# Fitting an antibody Fv to a LuxR-type helix-turn-helix domain

A phenylalanine one place from the target's C-terminus sits in the middle of this site, with loops from both antibody chains gathered around it. The target is an HTH luxR-type domain-containing protein, possibly just one domain of it.

Target sequence: MEDFAPEVVCEVYELGSRRQAPSAAKELTTRQVTIGRLMATGAKDAAIARQLGLSLRTVRSEISALIAGLGARSRFQAGCLLVRRFG

Starting Fv: VH: QVQLVESGGGVVQPGRSLRLSCAASGFTFSDYHMHWVRQAPGKGLEWVAVMFSEFNAKDYVDSVKGRFTISRDNSKNTLYLQMNRLRAEDTAVYYCARTRKYDPSLRPSPGYRVIDVWGQGTTVTVSS VL: DIQMTQSPSSLSASVGDRVTITCRASQGSSYSLGWYQQKPGKAPKRLIYAASNLDSGVPSRFSGSGSGTEFTLTISSVQPEDFVTYYCLQKSFGHLTFGGGTKVEIK

Co-folded model of the target and the binder:
């Protein structure tokens, strides 16, 4: 039995908000890519912090930088961009 | 017609450096995430690194973090792997491989999520 | 990270036998699961993508199945050229995880 690809949900969301799409984002660090991967698996910030040996404050700062670096307007849009661009 | 050709392998002493190249042709290079995958003699396949198509984003297997640097030059259709502080356990055939980034216009083909094209490999031997 | 357990690590078969190879993933997604064949001295070649889709030019004796975290590659009637090594692969967020491989040997 085939699984549905998670980007189908994101396609519907992004079509609905297309006319306010953000500008192209800057570069992402390897740590930000790793945090993005863990976010995409559904890990909570505290779990990400434990797994990476970082403080919760550092993880949240990196998530904010990741959202900005992707050019996303929200954490949900960042998640969709991560799934579509990196998945 | 799609082709990936690795080069830059050789025999080096532990602690030395090598730079591998992978020349790509026959496809739009910027549409693909590019990977290095290695295979030690008589052993299985091990993923080494990914260079994503966007955001200068990259990631690595833990055993090479801090020693290896992956990069790409889209203007030359070339992927690179800079390997520093080489160890005997880095001895392997190194393959270049591609995976297609998601594109909604390419109606969901699951084929682009896994490797569809490999190079023939370049051999790195690290021995004293 | 995803862990892949491929079994068996080797098996012996006679020409014409049915061969089954299994991969178990710590997290499963059929759309990102592939099967590869590797002949000695050559790069791997894709057989199956998305767990069950036969790649172009691959003989119909090969098939893939499975869902969730358990996937199988089946060779319905093994041929002399099939006595080589097989790998499963799962992609998760840019990372590629290979199974340990299965060497299929002639009995």
């Amino acid at each position: 039995m085939e699984d549905f690809a998670p980007e189908v949900v994101c396609e519907v969301y992004e079509l609905g908000s297309r006319r306010q799409a953000p500008s192209a984002a800057k570069e992402l660090t390897t740590r930000q890519v790793t945090i993005g991967r863990l976010m995409a698996t559904g890990a909570k910030d505290a779990a990400i912090a434990r797994q990476l040996g970082l403080s919760l404050r550092t993880v949240r700062s990196e998530i904010s930088a990741l959202i900005a670096g992707l050019g996303a307007r929200s954490r949900f849009q960042a998640g969709c961009l991560l799934v579509r661009r990196f998945g | 017609q799609v082709q990936l050709v690795e080069s830059g392998g050789g025999v080096v002493q532990p602690g030395r450096s090598l730079r591998l190249s992978c020349a790509a042709s026959g496809f739009t290079f910027s549409d693909y995430h590019m990977h290095w995958v290695r295979q030690a003699p008589g052993k299985g396949l091990e993923w080494v690194a990914v260079m994503f198509s966007e955001f200068n984003a990259k990631d690595y297997v833990d055993s090479v973090k801090g020693r290896f640097t992956i990069s790409r030059d889209n203007s030359k259709n070339t992927l690179y792997l800079q390997m520093n502080r080489l160890r005997a356990e880095d001895t392997a055939v190194y393959y270049c491989a591609r995976t297609r980034k998601y594109d909604p216009s390419l109606r969901p083909s699951p084929g682009y999520r896994v490797i569809d094209v490999w190079g023939q490999g370049t051999t790195v031997t690290v021995s004293s | 990270d995803i862990q892949m357990t491929q079994s068996p690590s080797s098996l012996s078969a006679s020409v014409g036998d049915r061969v089954t190879i299994t991969c178990r993933a710590s997290q499963g997604s059929s759309y990102s699961l592939g099967w590869y064949q590797q002949k000695p001295g050559k790069a791997p070649k894709r057989l199956i993508y998305a767990a069950s889709n036969l790649d172009s030019g691959v003989p119909s004796r090969f098939s893939g199945s499975g869902s969730g975290t358990e996937f199988t590659l089946t060779i319905s009637s093994v041929q002399p050229e099939d006595f080589v090594t097989y790998y499963c692969l799962q992609k998760s967020f840019g990372h590629l995880t290979f199974g340990g491989g299965t060497k299929v040997e002639i009995k």

All structures and binding outcomes here come from computation, and none is measured. Binder residues are marked HC (heavy chain) or LC (light chain), while unmarked residues belong to the target. Numbering runs sequentially along each chain. Each trial is built on and compared with the template, the best design so far.

## The N-terminal edge and the central phenylalanine

What does LC S30N/Y31F do in CDR-L1? The pair is predicted to be neutral, so the template stays. LC S30 only grazes D3, and asparagine finds no lasting partner. LC Y31 rests against A5 and P6, while phenylalanine keeps only A5. Elsewhere, LC H95 loses its hydrogen bond to R37, yet these small losses seem affordable.

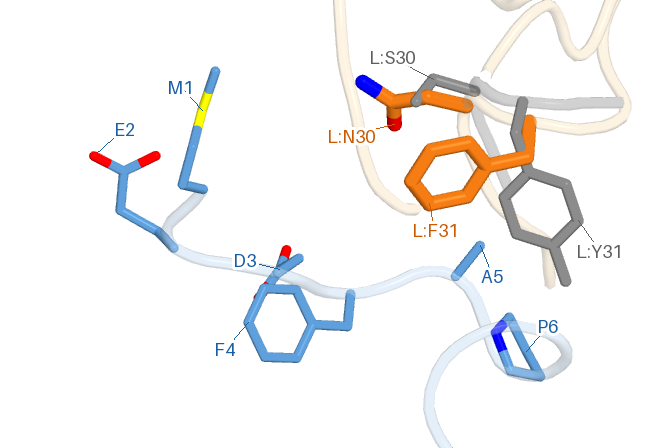
LC S30N/Y31F beside target D3, A5 and P6, with old side chains gray, new ones orange and target residues blue. Only one of the repeated predictions is pictured each time, with dashes for its possible hydrogen bonds; only those that persist from model to model count as bonds in the text.

How does HC F52Q/E54L fare in CDR-H2? It is predicted to impair binding severely and is discarded. In the template, HC F52 lies against V33 and F86, and HC E54 forms a salt bridge with R85. The variant cannot be placed reliably. Putting a polar group at a hydrophobic contact and removing a charge partner could each contribute.

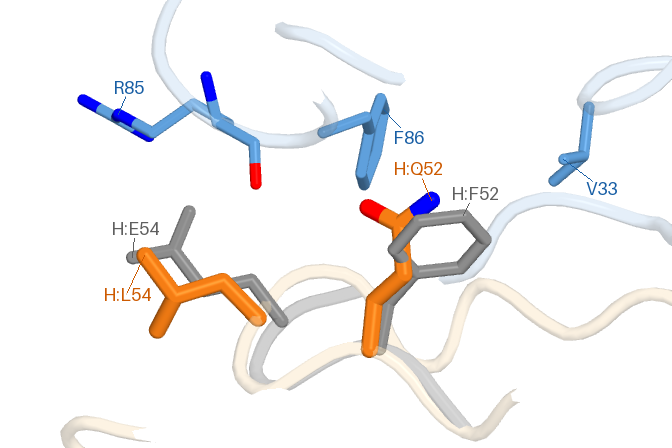
HC F52Q/E54L laid onto the earlier design's pose, with target V33, R85 and F86.

What about HC R113F/LC F93L, in the two CDR3 loops? Predicted binding is essentially unchanged, and neither change is kept. The salt bridge from HC R113 to E7 disappears. LC F93 touches G36, R37, A40, L82 and F86, whereas leucine touches R37 and V83. An aromatic ring appears optional at this spot.

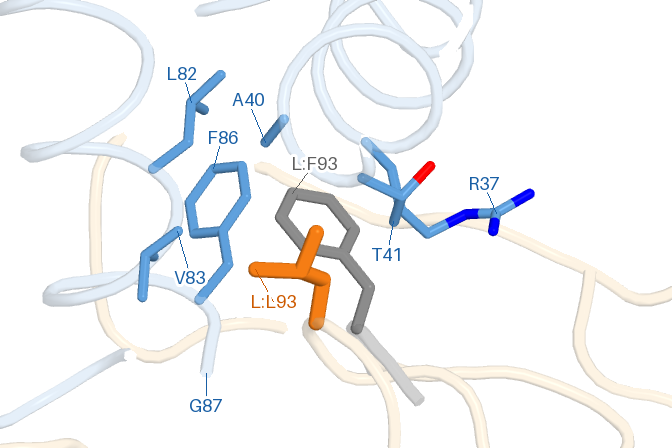
LC F93L among target R37, A40, L82, V83 and F86.

## Around the CDR-H2 loop

What follows from HC N56H/K58Q? This variant is predicted to bind worse and is set aside. HC N56 hydrogen-bonds to E27, while histidine stays in contact without that bond. The backbone of HC K58 bonds to T30, but glutamine merely brushes T30 and V33. Losing either polar anchor may loosen the loop.

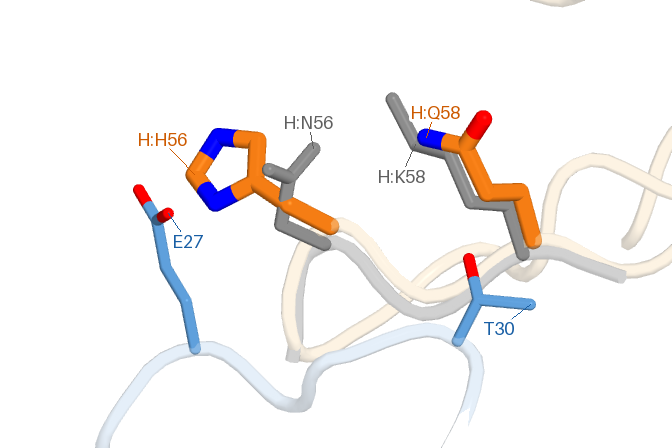
HC N56H/K58Q near target E27 and T30.

How does HC Y102F/LC G94I compare? It is a poorer predicted binder, so the template holds. HC Y102 in CDR-H3 contacts E7, E11 and R84 and hydrogen-bonds to E11, while LC G94 in CDR-L3 skims F86. The variant's pose is uncertain. Phenylalanine lacks the hydroxyl, and isoleucine adds bulk where glycine had none, but this trial cannot separate the two effects.

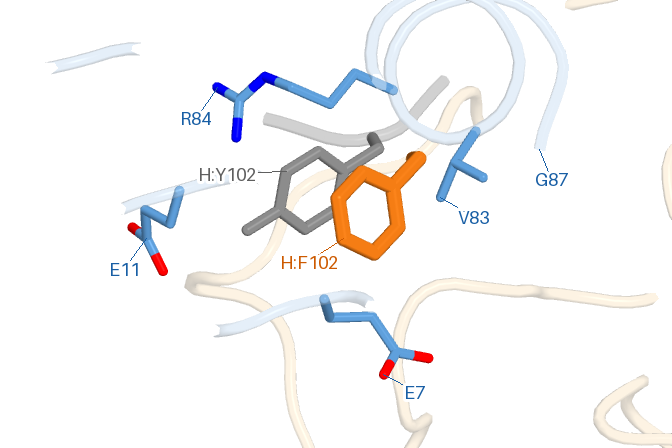
HC Y102F with target E7, E11, V83, R84 and G87.

What happens with HC K58Y/LC S52G? The pair is predicted to diminish binding and is dropped, with no dependable pose to inspect. LC S52 in CDR-L2 has no regular partner, and HC K58 bonds to T30 through its backbone, which tyrosine could also do. The contacts therefore leave this loss unexplained.

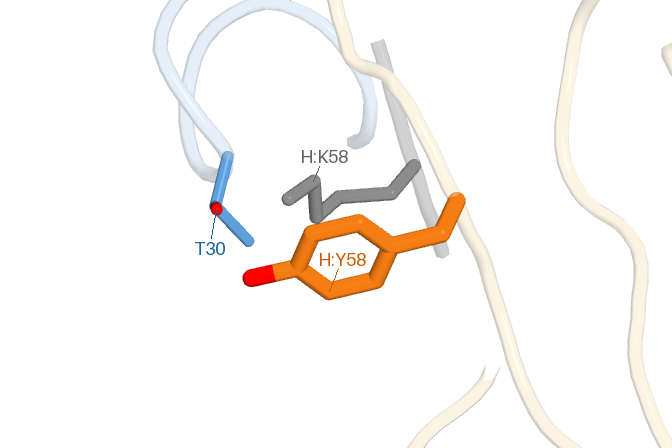
HC K58Y next to target T30.

What is the effect of HC F55L/LC F93T? It is predicted to be strongly deleterious and is not adopted. HC F55 nestles among A25, L28, L70, R85 and F86, with a backbone hydrogen bond to L28. LC F93 meets F86 from CDR-L3. No trustworthy pose emerges, plausibly because both replacements offer less hydrophobic surface around F86.

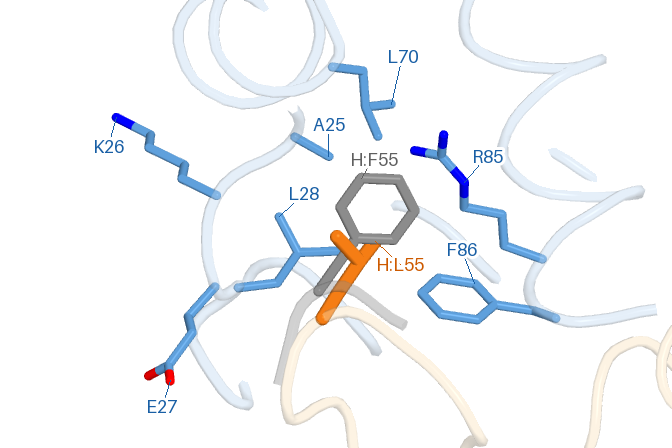
HC F55L among target A25, L28, L70, R85 and F86.

## The arginine 85 flank and its neighbours

Does HC H33S/LC S30F make a difference? The pair is predicted to be neutral, leaving the template in place. HC H33 in CDR-H1 hydrogen-bonds to the backbone of R85, and serine makes no stable contact. Phenylalanine at LC 30 finds no partner either. The histidine's bond seems dispensable here.

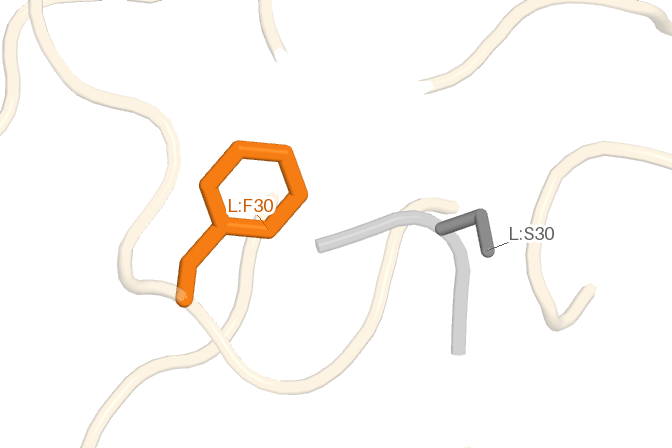
LC S30F with the old binder laid onto the new pose and no target residue close enough to draw.

And HC H33F/LC F93R? This combination is predicted to bind far worse and is rejected. Its pose is unresolved, so any explanation is inference. Phenylalanine at HC 33 cannot bond to the R85 backbone and may crowd it. Arginine at LC 93 would bring positive charge next to R37 and into the hydrophobic patch around A40 and F86.

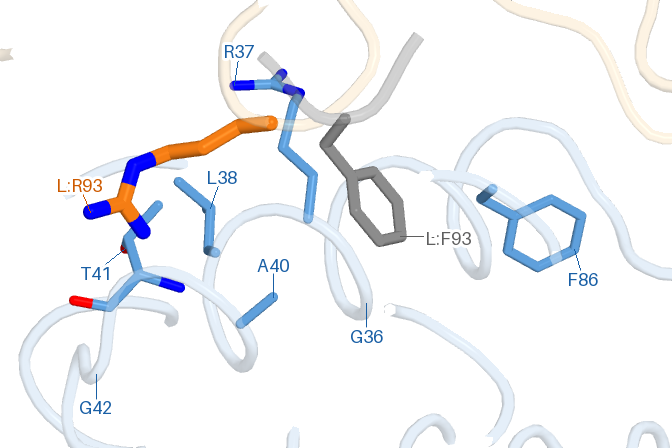
LC F93R laid onto the earlier design's pose, near target R37, A40 and F86.

What comes of HC E54D/Y112E? Predicted binding holds level, and the template is retained. Aspartate preserves the salt bridge to R85 despite being one carbon shorter. HC 112 in CDR-H3 makes no consistent contact as either tyrosine or glutamate. R85 appears to accept either acid.

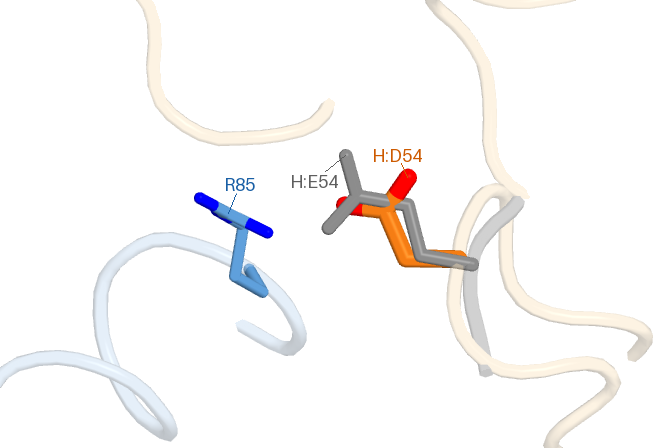
HC E54D facing target R85.

Where does HC F52N/LC Y31L lead? It is a much poorer predicted binder, with no reliable pose, and goes no further. The changes remove one ring from V33 and F86 and another from A5 and P6. Both trials with a polar amide at HC 52 fare very badly, which suggests a need for hydrophobic contact, although each includes a second change.

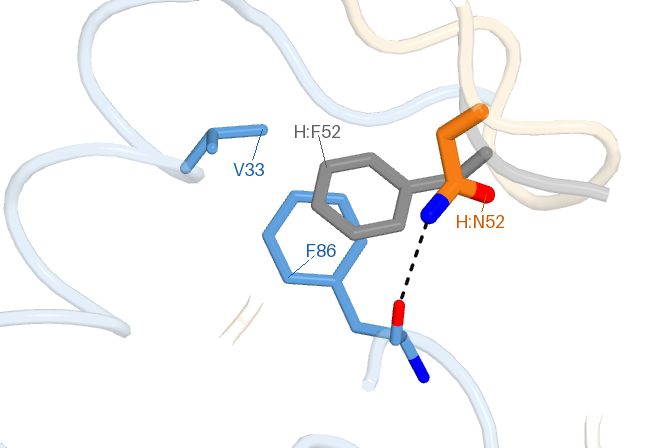
HC F52N beside target V33 and F86.

## The leucine pocket and the acidic rim

How does HC F55V/R113V perform? It is predicted to impair binding sharply and is abandoned. Its placement is uncertain, but valine is short for the pocket by L28 and L70, and cannot replace the salt bridge from HC R113 to E7. That bridge has already been lost in a neutral trial, making the underfilled pocket the likelier cause.

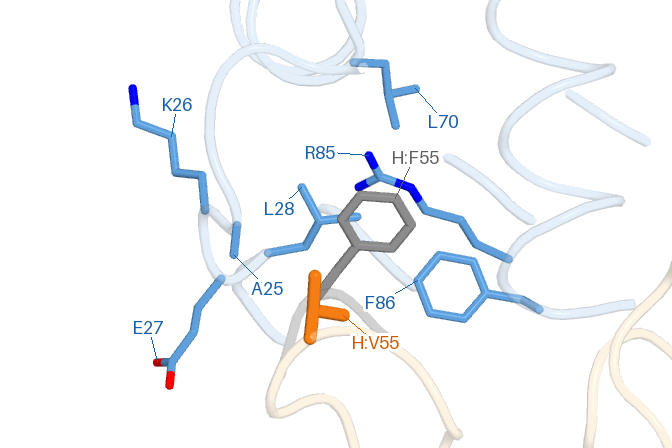
HC F55V with target A25, L28, L70, R85 and F86.

What about HC R113E/LC S30F? The variant is predicted to bind about as well as the template, which stays. The charge reversal removes the bridge to E7, and neither new side chain engages the target consistently. This supports the inference that the bridge contributes little.

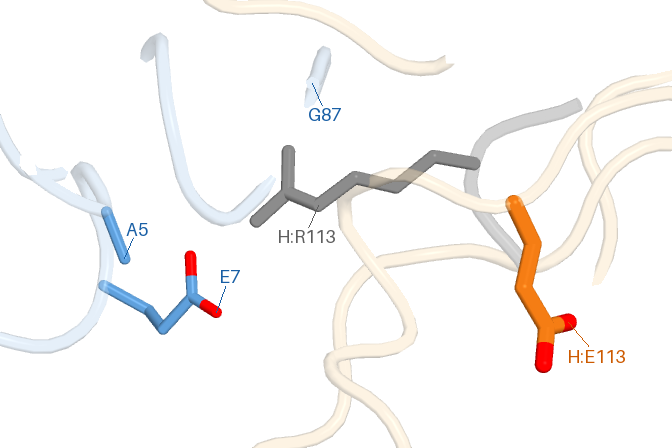
HC R113E near target A5, E7 and G87.

## Along the C-terminal backbone

What does HC H33N/R113K/LC S30T bring? The trio is predicted to improve binding and becomes the template. HC N33 only grazes R85, where histidine made a hydrogen bond. HC K113 gives up the E7 bridge, and LC T30 brushes D3 as serine did. Elsewhere, HC Y60 gains contact with target T30. These contacts do not readily explain the gain, and no single change can be credited.

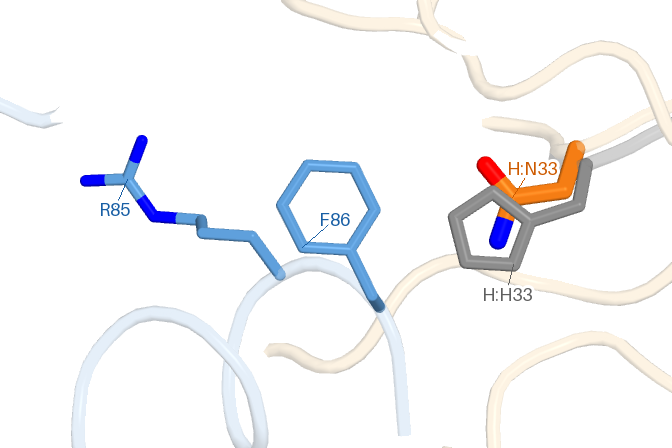
HC H33N beside target R85 and F86.

How does HC E54D/LC F93L fare on this template? It is predicted to be beneficial, and both changes carry forward. HC D54 keeps the R85 salt bridge. LC L93 retains contact with R37, A40 and F86, trades L82 for V83, and adds hydrogen bonds from its backbone to R37 and the backbone of G87.

Meanwhile, HC N33 bonds to the backbones of R85 and F86, and HC K101 meets R85. Three contacts go: HC D59 with R37, HC Y60 with target T30, and LC K91 with G87. Each change appeared earlier in a neutral pair, so the benefit may depend on their combination or on the new template.

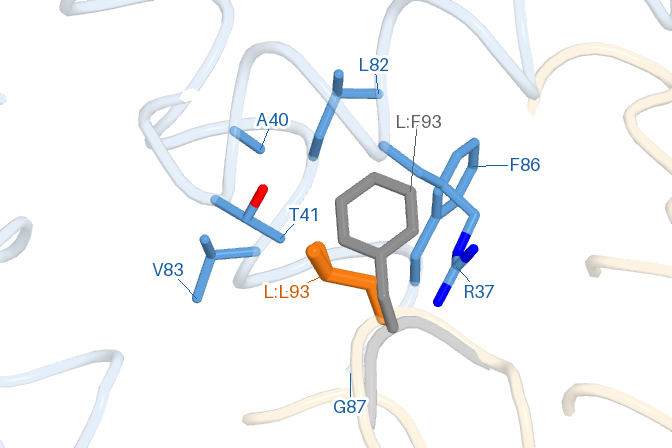
LC F93L with target R37, A40, V83, F86 and G87.

What happens with HC F55W/Y102F? The pair is predicted to boost binding and becomes the template. HC W55 keeps the backbone bond to L28 and the contacts with L28, L70 and R85, while also reaching L81, L82 and F86. The larger ring probably fills the pocket more completely, consistent with the poor showing of leucine and valine.

In the preceding template, HC Y102 no longer bonds to E11, so its hydroxyl may be expendable. Phenylalanine preserves its contacts with V83, R84 and G87, including a backbone bond to R84, and adds E7. Neither change is tested alone.

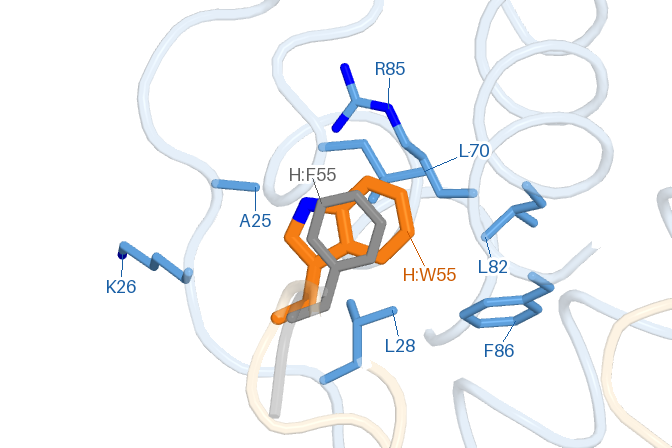
HC F55W among target L28, L70, L82, R85 and F86.

## The whole interface

The best design carries HC H33N/E54D/F55W/Y102F/R113K and LC S30T/F93L. It is predicted to bind far better than the starting Fv, and its interface is modelled with confidence.

Final Fv: VH: QVQLVESGGGVVQPGRSLRLSCAASGFTFSDYNMHWVRQAPGKGLEWVAVMFSDWNAKDYVDSVKGRFTISRDNSKNTLYLQMNRLRAEDTAVYYCARTRKFDPSLRPSPGYKVIDVWGQGTTVTVSS VL: DIQMTQSPSSLSASVGDRVTITCRASQGSTYSLGWYQQKPGKAPKRLIYAASNLDSGVPSRFSGSGSGTEFTLTISSVQPEDFVTYYCLQKSLGHLTFGGGTKVEIK

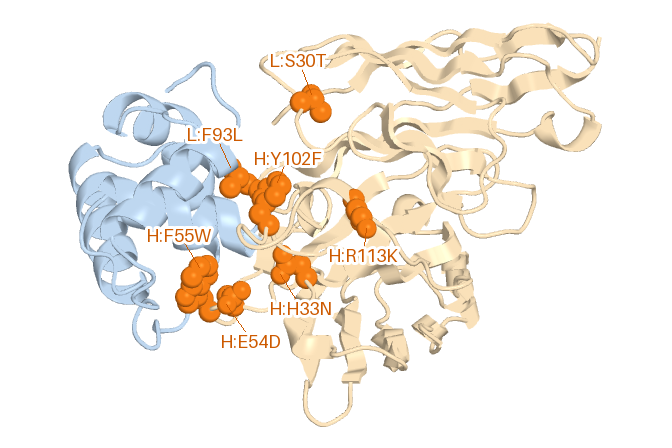
The final complex, with the target pale blue, the binder pale orange and side chains that differ from the start as orange spheres.

Since changes come in groups, the preferences at individual positions are inferences. The predictions favor hydrophobic cover around F86: a large aromatic at HC 55 for the pocket lined by L28, L70, L81 and L82, phenylalanine at HC 52, and leucine or phenylalanine at LC 93. An aromatic at HC 102 lies along V83 and R84.

Around this core, they favor an acid at HC 54 for R85, asparagine at HC 56 for E27, and the original lysine at HC 58. Asparagine at HC 33 and the backbones of LC L93 and LC G94 hydrogen-bond to the target's C-terminal backbone, while LC D1 and LC H95 engage R37. LC 30 and HC 113 tolerate varied side chains.

The predictions argue against smaller aliphatic residues at HC 55, polar amides at HC 52, and threonine or arginine at LC 93. Less firmly, they discourage removing the charge at HC 54, placing phenylalanine at HC 33, or adding bulk at LC 94.